# Swap by swap: a minibinder for a DUF2505 protein

The target was a DUF2505 domain-containing protein from Myxococcota.

Target sequence: MQRRELDHEIHCPPARLWQLYFDDAFNVEMYEAGLGFPSCKIAERTDDGETLHRRMVMIPKLEMPRAVAKLVGDKVGYEEIGDWVRSEGVFRWRLLLAAFGDKVRVAGTMRVVASGEARCRRLVEFEVEAKIFGVGALVEKTALNNTVDGWNASAAWINGYLARTSA

Starting minibinder: DELLEIFKEYVKELEEFVESEEEYKLFEEYSKKFDRLEEWLKSKKGNEEAFKKFLEGFIALIIVFLFEVQRLRKKRRKKNQ

A model of the two together, with the target as the first chain:
């Protein structure tokens, strides 16, 4: 089992970050245009005012030989499923990796803390555990690294967006 | 058997896919992992449940390898910019 904590400076107040993070169009643009994903879709979204539930389905960009693509094709996709509980100030999330199902668990939280009036810190904690015959430790390491890369790239994209749209 | 030769062709496709010395070293590490998985399968004498585990592990190794190659390529692109 692997664990990581991330701390990103985001160039907007906490409320604005939460607004952007759960704006459907913003997320589709971030994944597809920003990260180059072939597909990002919001499959489920409900919001009762206290808890926002969301399921996003993503197909990341992954280069491979054509013959290999026929073997592994759809198995490179994943889903992000989570709940933002406003009174707790936390987004609890998990990933469903198409290739591995319940044999790989990637799950964590996101919190946002003010850093003055115009900035915040996005605090992410998560765990990765893989129970796959013969290769679990390797899958665990790769899932960890790609999750870190994704959160880091997201922070950079958000700050770039804010710079383009700020006064 | 002949099925294992098919899987070896996929591994050969991965070898032909790599572009740099760093990527080739990564391939050499994974090649040993593919070999161990194939030897394990041979020891099971055609057991159907073993084959299912083999296929799961084989696909996992391919996917993990491809993501690791992608990470190496992204690092090179950033360094060159």
């Amino acid at each position: 089992m692997q664990r990581r904590e991330l701390d990103h400076e985001i160039h907007c107040p906490p409320a604005r970050l939460w607004q952007l993070y759960f704006d459907d169009a913003f997320n589709v643009e971030m994944y597809e245009a920003g990260l180059g994903f072939p597909s990002c879709k919001i499959a489920e979204r409900t919001d009762d005012g206290e808890t926002l539930h969301r399921r996003m389905v993503m197909i990341p960009k992954l280069e491979m030989p054509r013959a290999v693509a026929k073997l592994v094709g759809d198995k490179v996709g994943y889903e992000e499923i989570g709940d933002w509980v406003r009174s707790e100030g936390v987004f609890r999330w998990r990933l469903l990796l198409a290739a591995f199902g319940d044999k790989v668990r990637v799950a964590g939280t996101m919190r946002v803390v003010a850093s003055g009036e115009a900035r915040c810190r996005r605090l992410v904690e998560f765990e990765v555990e893989a129970k796959i015959f013969g290769v679990g430790a390797l899958v665990e390491k790769t899932a960890l690294n790609n999750t870190v890369d994704g959160w880091n790239a997201s922070a950079a994209w958000i700050n770039g967006y804010l710079a383009r749209t700020s006064a | 058997d002949e099925l294992l030769e098919i899987f070896k062709e996929y591994v050969k496709e991965l070898e032909e896919f790599v572009e740099s010395e760093e990527e080739y070293k990564l391939f050499e590490e994974y090649s040993k992992k593919f070999d161990r998985l194939e030897e394990w399968l041979k020891s099971k004498k055609g057991n159907e449940e073993a084959f299912k585990k083999f296929l799961e592990g084989f696909i996992a190794l391919i996917i993990v390898f491809l993501f690791e190659v992608q990470r190496l390529r992204k690092k090179r692109r950033k360094k060159n910019q």

Every structure and outcome here came from a computational prediction, and no binding was measured.

## 1. F17L, I62S and V64T

Together, F17L, I62S and V64T were predicted to weaken binding, so the starting design remained the current lead. On binder helix 1, Phe17 had covered target Glu63, Met64 and Pro65, whereas Leu17 only grazed Glu63. On helix 3, Ser62 lost isoleucine's faint contacts, and Thr64 kept target Thr142 but let go of Leu138 and Val139. Polar groups may have suited this greasy surface poorly, though no swap was tested alone.

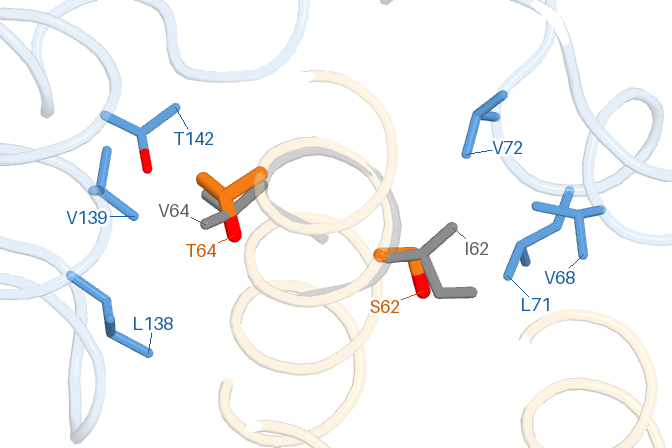
V64T and I62S near target Val68, Leu71, Val72, Leu138, Val139 and Thr142, with old side chains gray, new ones orange and target residues blue. Here and below, any dashes link polar atoms that lie close in one sampled model; the text goes by what most predictions agree on, which may be fewer bonds.

## 2. Y10W and E13L

The helix 1 swaps Y10W and E13L left predicted affinity about the same and were not kept. Binder Tyr10 had rested against target Val68 and Leu71, while Trp10 held only Leu71. Binder Leu13 met target Val68 instead of Pro65 and Ala67, so the hydrophobic contacts seemed mostly redistributed.

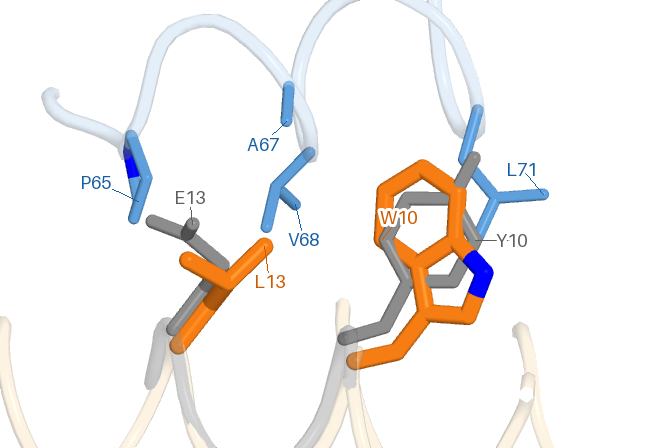
Y10W and E13L beside target Pro65, Ala67, Val68 and Leu71.

## 3. R77E and K79R

The calculation was indifferent to R77E and K79R, and the current lead stood. Binder Arg77 had only brushed target Glu63, and neither new side chain made a lasting contact, so there was probably little to lose.

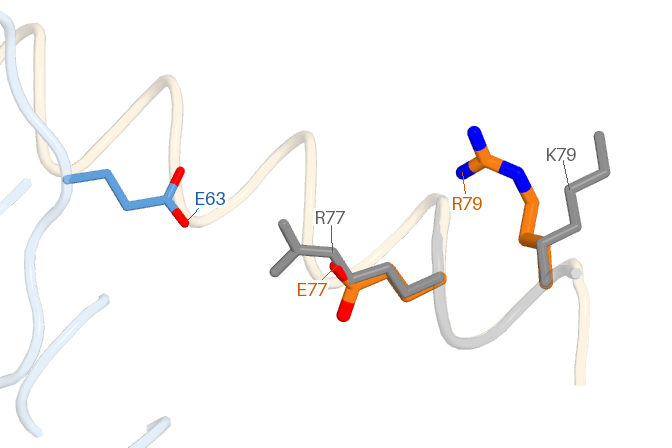
R77E and K79R with target Glu63.

## 4. Y30R, A60L and L66Y

Combining Y30R, A60L and L66Y was expected to reduce affinity sharply, and the variant was dropped. Binder Arg30 still touched target Leu138, and Leu60 added target Ile132 to Phe100. Binder Tyr66 reached beyond target Leu62 and Met64 to Pro65 and Val68. Meanwhile, binder Glu13 lost target Pro65 and Ala67, and binder Phe17 lost Met64. The ring at position 66 may have crowded helix 1 away from its partners.

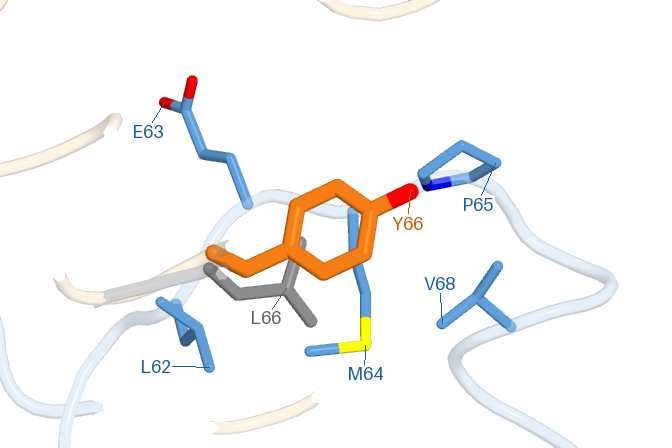
L66Y among target Leu62, Glu63, Met64, Pro65 and Val68.

## 5. Y10V, W40I and A60Y

With Y10V, W40I and A60Y, predicted binding hardly moved, and nothing was carried forward. The smaller binder Val10 only skimmed target Val68 and Leu71, and Ile40 lost target Phe133. Binder Tyr60, however, kept target Phe100, reached Ile132 and Val135, and hydrogen-bonded to Lys103. Gains and losses may have cancelled out.

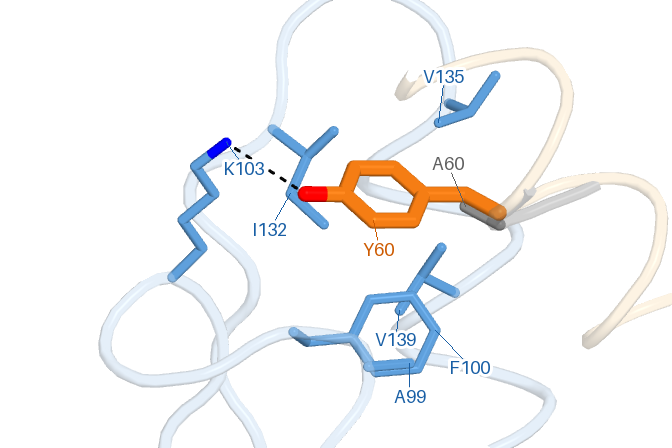
A60Y with target Phe100, Lys103, Ile132 and Val135.

## 6. F17Y, W40Y and L66M

The variant carrying F17Y, W40Y and L66M was neither favored nor disfavored by the calculation, so it was set aside. Binder Tyr17 retained target Met64 and Pro65, and Tyr40 retained target Phe133. Binder Met66 kept target Leu62 and Met64 and added Pro65. Each swap preserved aromatic or flexible hydrophobic character, a likely reason for the tolerance, although binder Arg73 lost its salt bridge to target Glu63.

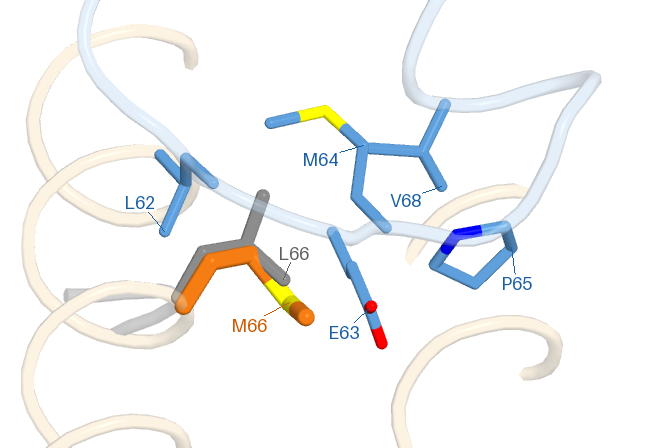
L66M beside target Leu62, Met64 and Pro65.

## 7. E13R, K53Y and E56D

Introducing E13R, K53Y and E56D made no clear difference to expected affinity, leaving the current lead in place. Binder Arg13 held target Ala67 but not Pro65, and Tyr53 took over lysine's contact with target Phe133. Binder Asp56, shorter but still negative, preserved the salt bridge to target Lys103.

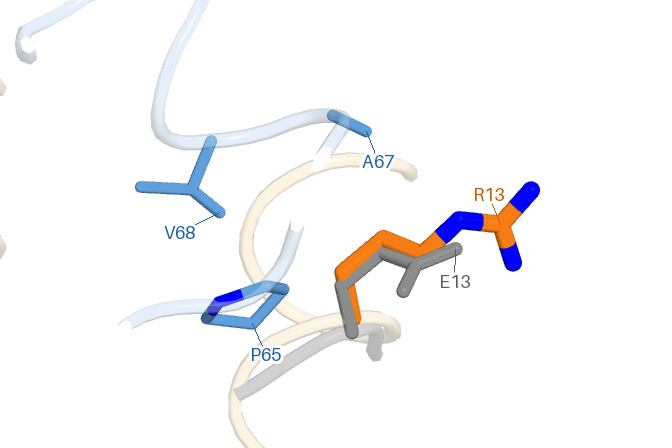
E13R near target Pro65, Ala67 and Val68.

## 8. G57A, I62V and I63L

The helix 3 swaps G57A, I62V and I63L were predicted to strengthen binding, and this variant became the current lead. Binder Ala57 lightly touched target Ile132, Phe133 and Val135, where glycine had made no lasting contact. Binder Val62 remained at the margin, and Leu63 sat against target Val72 as isoleucine had.

These small shifts did not clearly explain the gain. Alanine favors helices more than glycine does, and leucine more than isoleucine, so a steadier helix was one possibility.

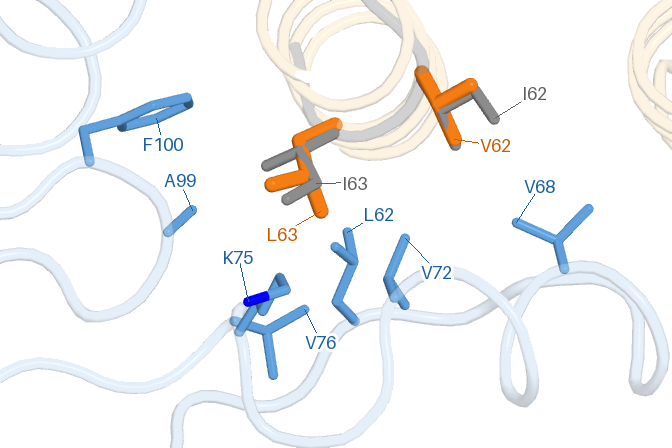
I63L and I62V with target Val68, Val72, Lys75, Val76 and Phe100.

## 9. F67W, Q70H and R71F

Adding F67W, Q70H and R71F to the new lead left modelled affinity essentially level, and they were not retained. Binder Trp67 extended from target Leu62 and Asn146 to Pro60 and Thr142, but His70 lost glutamine's hydrogen bond to the backbone of target Lys61. Binder Phe71 could not form arginine's salt bridge with target Asp149, though binder Lys74 supplied one. Extra aromatic contact perhaps offset the polar losses.

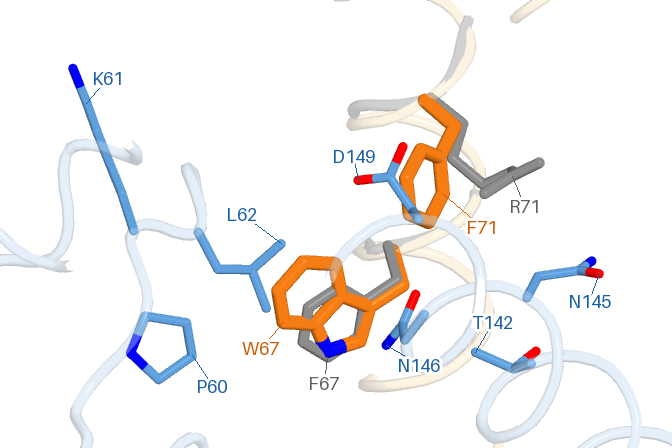
F67W and R71F near target Pro60, Leu62, Thr142, Asn146 and Asp149.

## 10. E56M, F58W and L66E

As a set, E56M, F58W and L66E were strongly disfavored by the calculation and discarded. Binder Met56 gained target Phe100 but gave up the salt bridge to Lys103, while Trp58 stayed on target Leu71. Binder Glu66 left target Leu62 and lay against Glu63 and Met64. Placing a carboxylate in a hydrophobic spot beside another acid was plausibly costly, though the lost bridge could also have mattered.

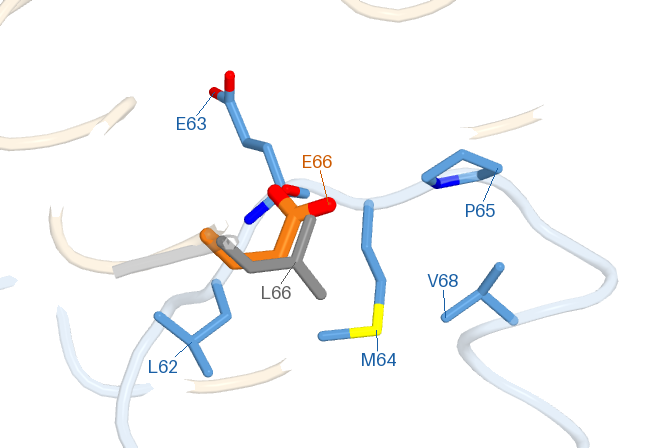
L66E beside target Leu62, Glu63 and Met64.

## 11. F17L and K53V

Pairing F17L with K53V had little effect on predicted binding, so the current lead stayed. Binder Leu17 kept only target Pro65, and Val53 still met target Phe133. Leucine's acceptability here suggested that I62S, V64T or both had driven the first variant's decline, although the backgrounds differed.

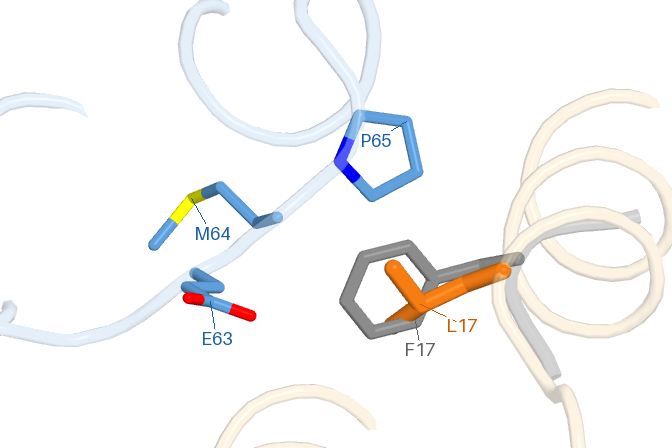
F17L with target Glu63, Met64 and Pro65.

## 12. V64Y and L66F

The swaps V64Y and L66F were expected to reduce affinity and were rejected. Binder Tyr64 traded target Leu138 for Phe100. Binder Phe66 spread onto target Pro65 and Val68, as Tyr66 had, and binder Glu13 again lost target Ala67. The repetition hinted that a ring at 66 disturbed helix 1, but Tyr64 may have shared the blame.

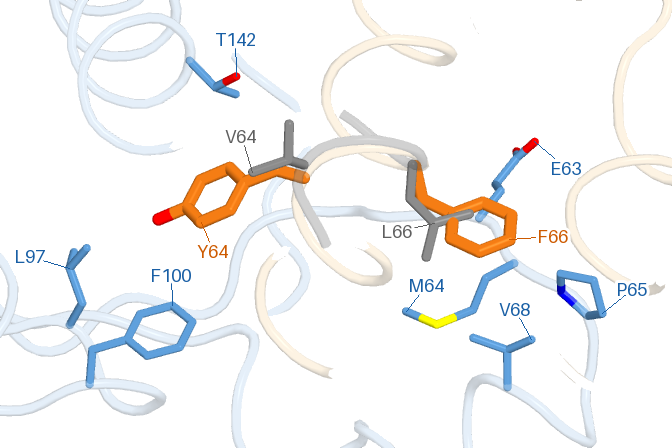
L66F and V64Y among target Met64, Pro65, Val68, Phe100 and Thr142.

## 13. D1S and K33V

The combination of D1S and K33V was expected to enhance affinity, and both joined the current lead. Binder position 1 had no lasting target contact before or after. On helix 2, Val33 met target Leu138 as lysine had, possibly giving that leucine a better, uncharged neighbor. Binder Val62 also settled against target Val72, and binder Glu68 against target Thr142. Neither swap could be credited separately.

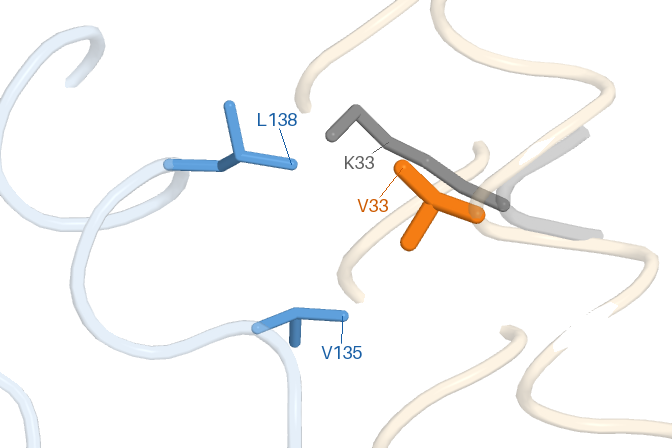
K33V beside target Val135 and Leu138.

## 14. E5K, F7A and K75E

After the binder swaps E5K, F7A and K75E, computed affinity was much as before, and none was adopted. These positions did not steadily engage the target in either form. Elsewhere, binder Leu14 and Val62 slipped from target Val68 and Val72, respectively, without evident cost.

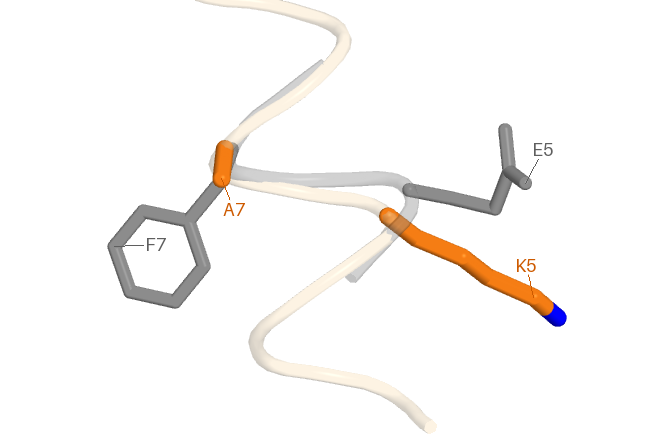
E5K and F7A, with no target residue close enough to draw.

## 15. A57V, A60M and R73D

A variant with A57V, A60M and R73D was predicted to weaken binding and went no further. Binder Val57 pressed against target Val135, and Met60 added target Ile132, but binder Val33 and Trp40 lost target Leu138 and Phe133, respectively. The combined bulk may have displaced helix 2. Binder Asp73 also forfeited arginine's salt bridge to target Glu63, although variant 6 had tolerated losing it.

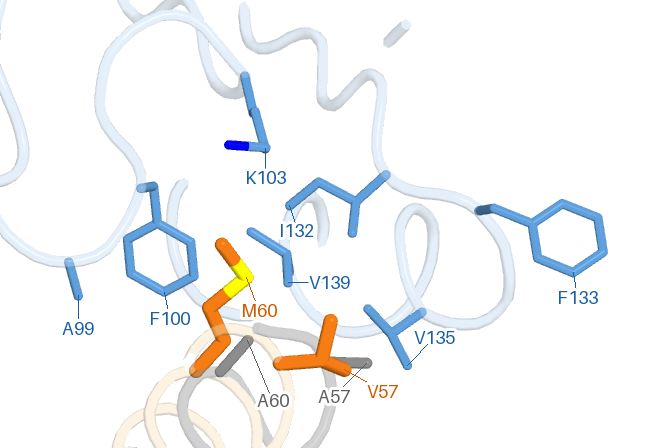
A60M and A57V near target Phe100, Ile132, Phe133 and Val135.

## 16. I59L and K79R

Making I59L and K79R produced no appreciable change in predicted binding, and the current lead held. Binder Ile59 had spanned target Leu71, Val72 and Lys75, while Leu59 kept only Val72, which apparently sufficed. Binder position 79 again had no stable partner.

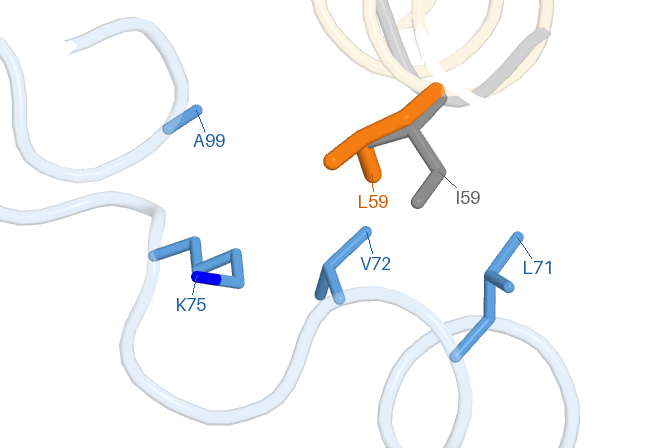
I59L with target Leu71, Val72 and Lys75.

## The final design

The best design overall was variant 13, carrying D1S, K33V, G57A, I62V and I63L. The calculation strongly favored it over the start, and its interface was predicted with confidence.

Final sequence: SELLEIFKEYVKELEEFVESEEEYKLFEEYSKVFDRLEEWLKSKKGNEEAFKKFLEAFIALVLVFLFEVQRLRKKRRKKNQ

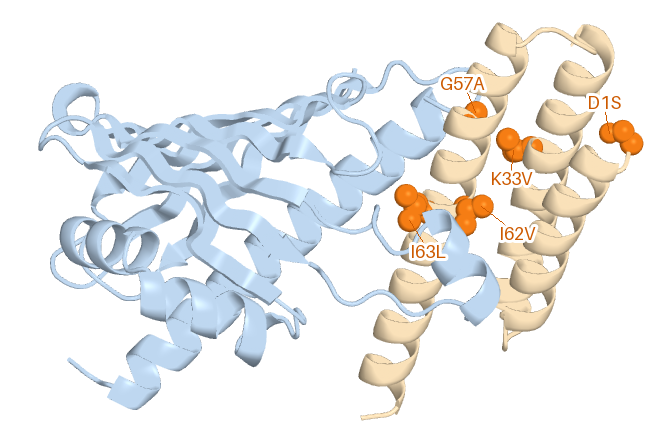
The final complex, with the target pale blue, the binder pale orange and side chains that differ from the start as orange spheres.

## What this target wants from a binder

The predictions favored a hydrophobic face on binder helix 3, built largely from modest side chains. Ala57 lay near target Val135, Ala60 on target Phe100, and Ile59, Val62 and Leu63 around target Val72. Binder Val64 fitted against target Leu138, Val139 and Thr142, while binder Leu66 and Phe67 covered target Leu62.

The other helices supported this face, with Tyr10 on target Val68 and Leu71, Phe17 on the target's Pro65 loop, Tyr30 and Val33 on target Leu138, and Trp40 on target Phe133. Binder Glu56, Arg71 and Arg73 complemented the charges of target Lys103, Asp149 and Glu63, respectively. Many of these supporting positions tolerated alternatives.

Because swaps came in groups, the cautions remain inferences. The predictions favored leucine or methionine at binder position 66 over a ring or an acid, and valine at 64 over threonine or tyrosine. They also disfavored the variant with serine at 62, and the one combining bulk at 57 and 60 with an acid at 73. Larger side chains often reached more of the target, but the predicted gains came with compact replacements that preserved the existing fit.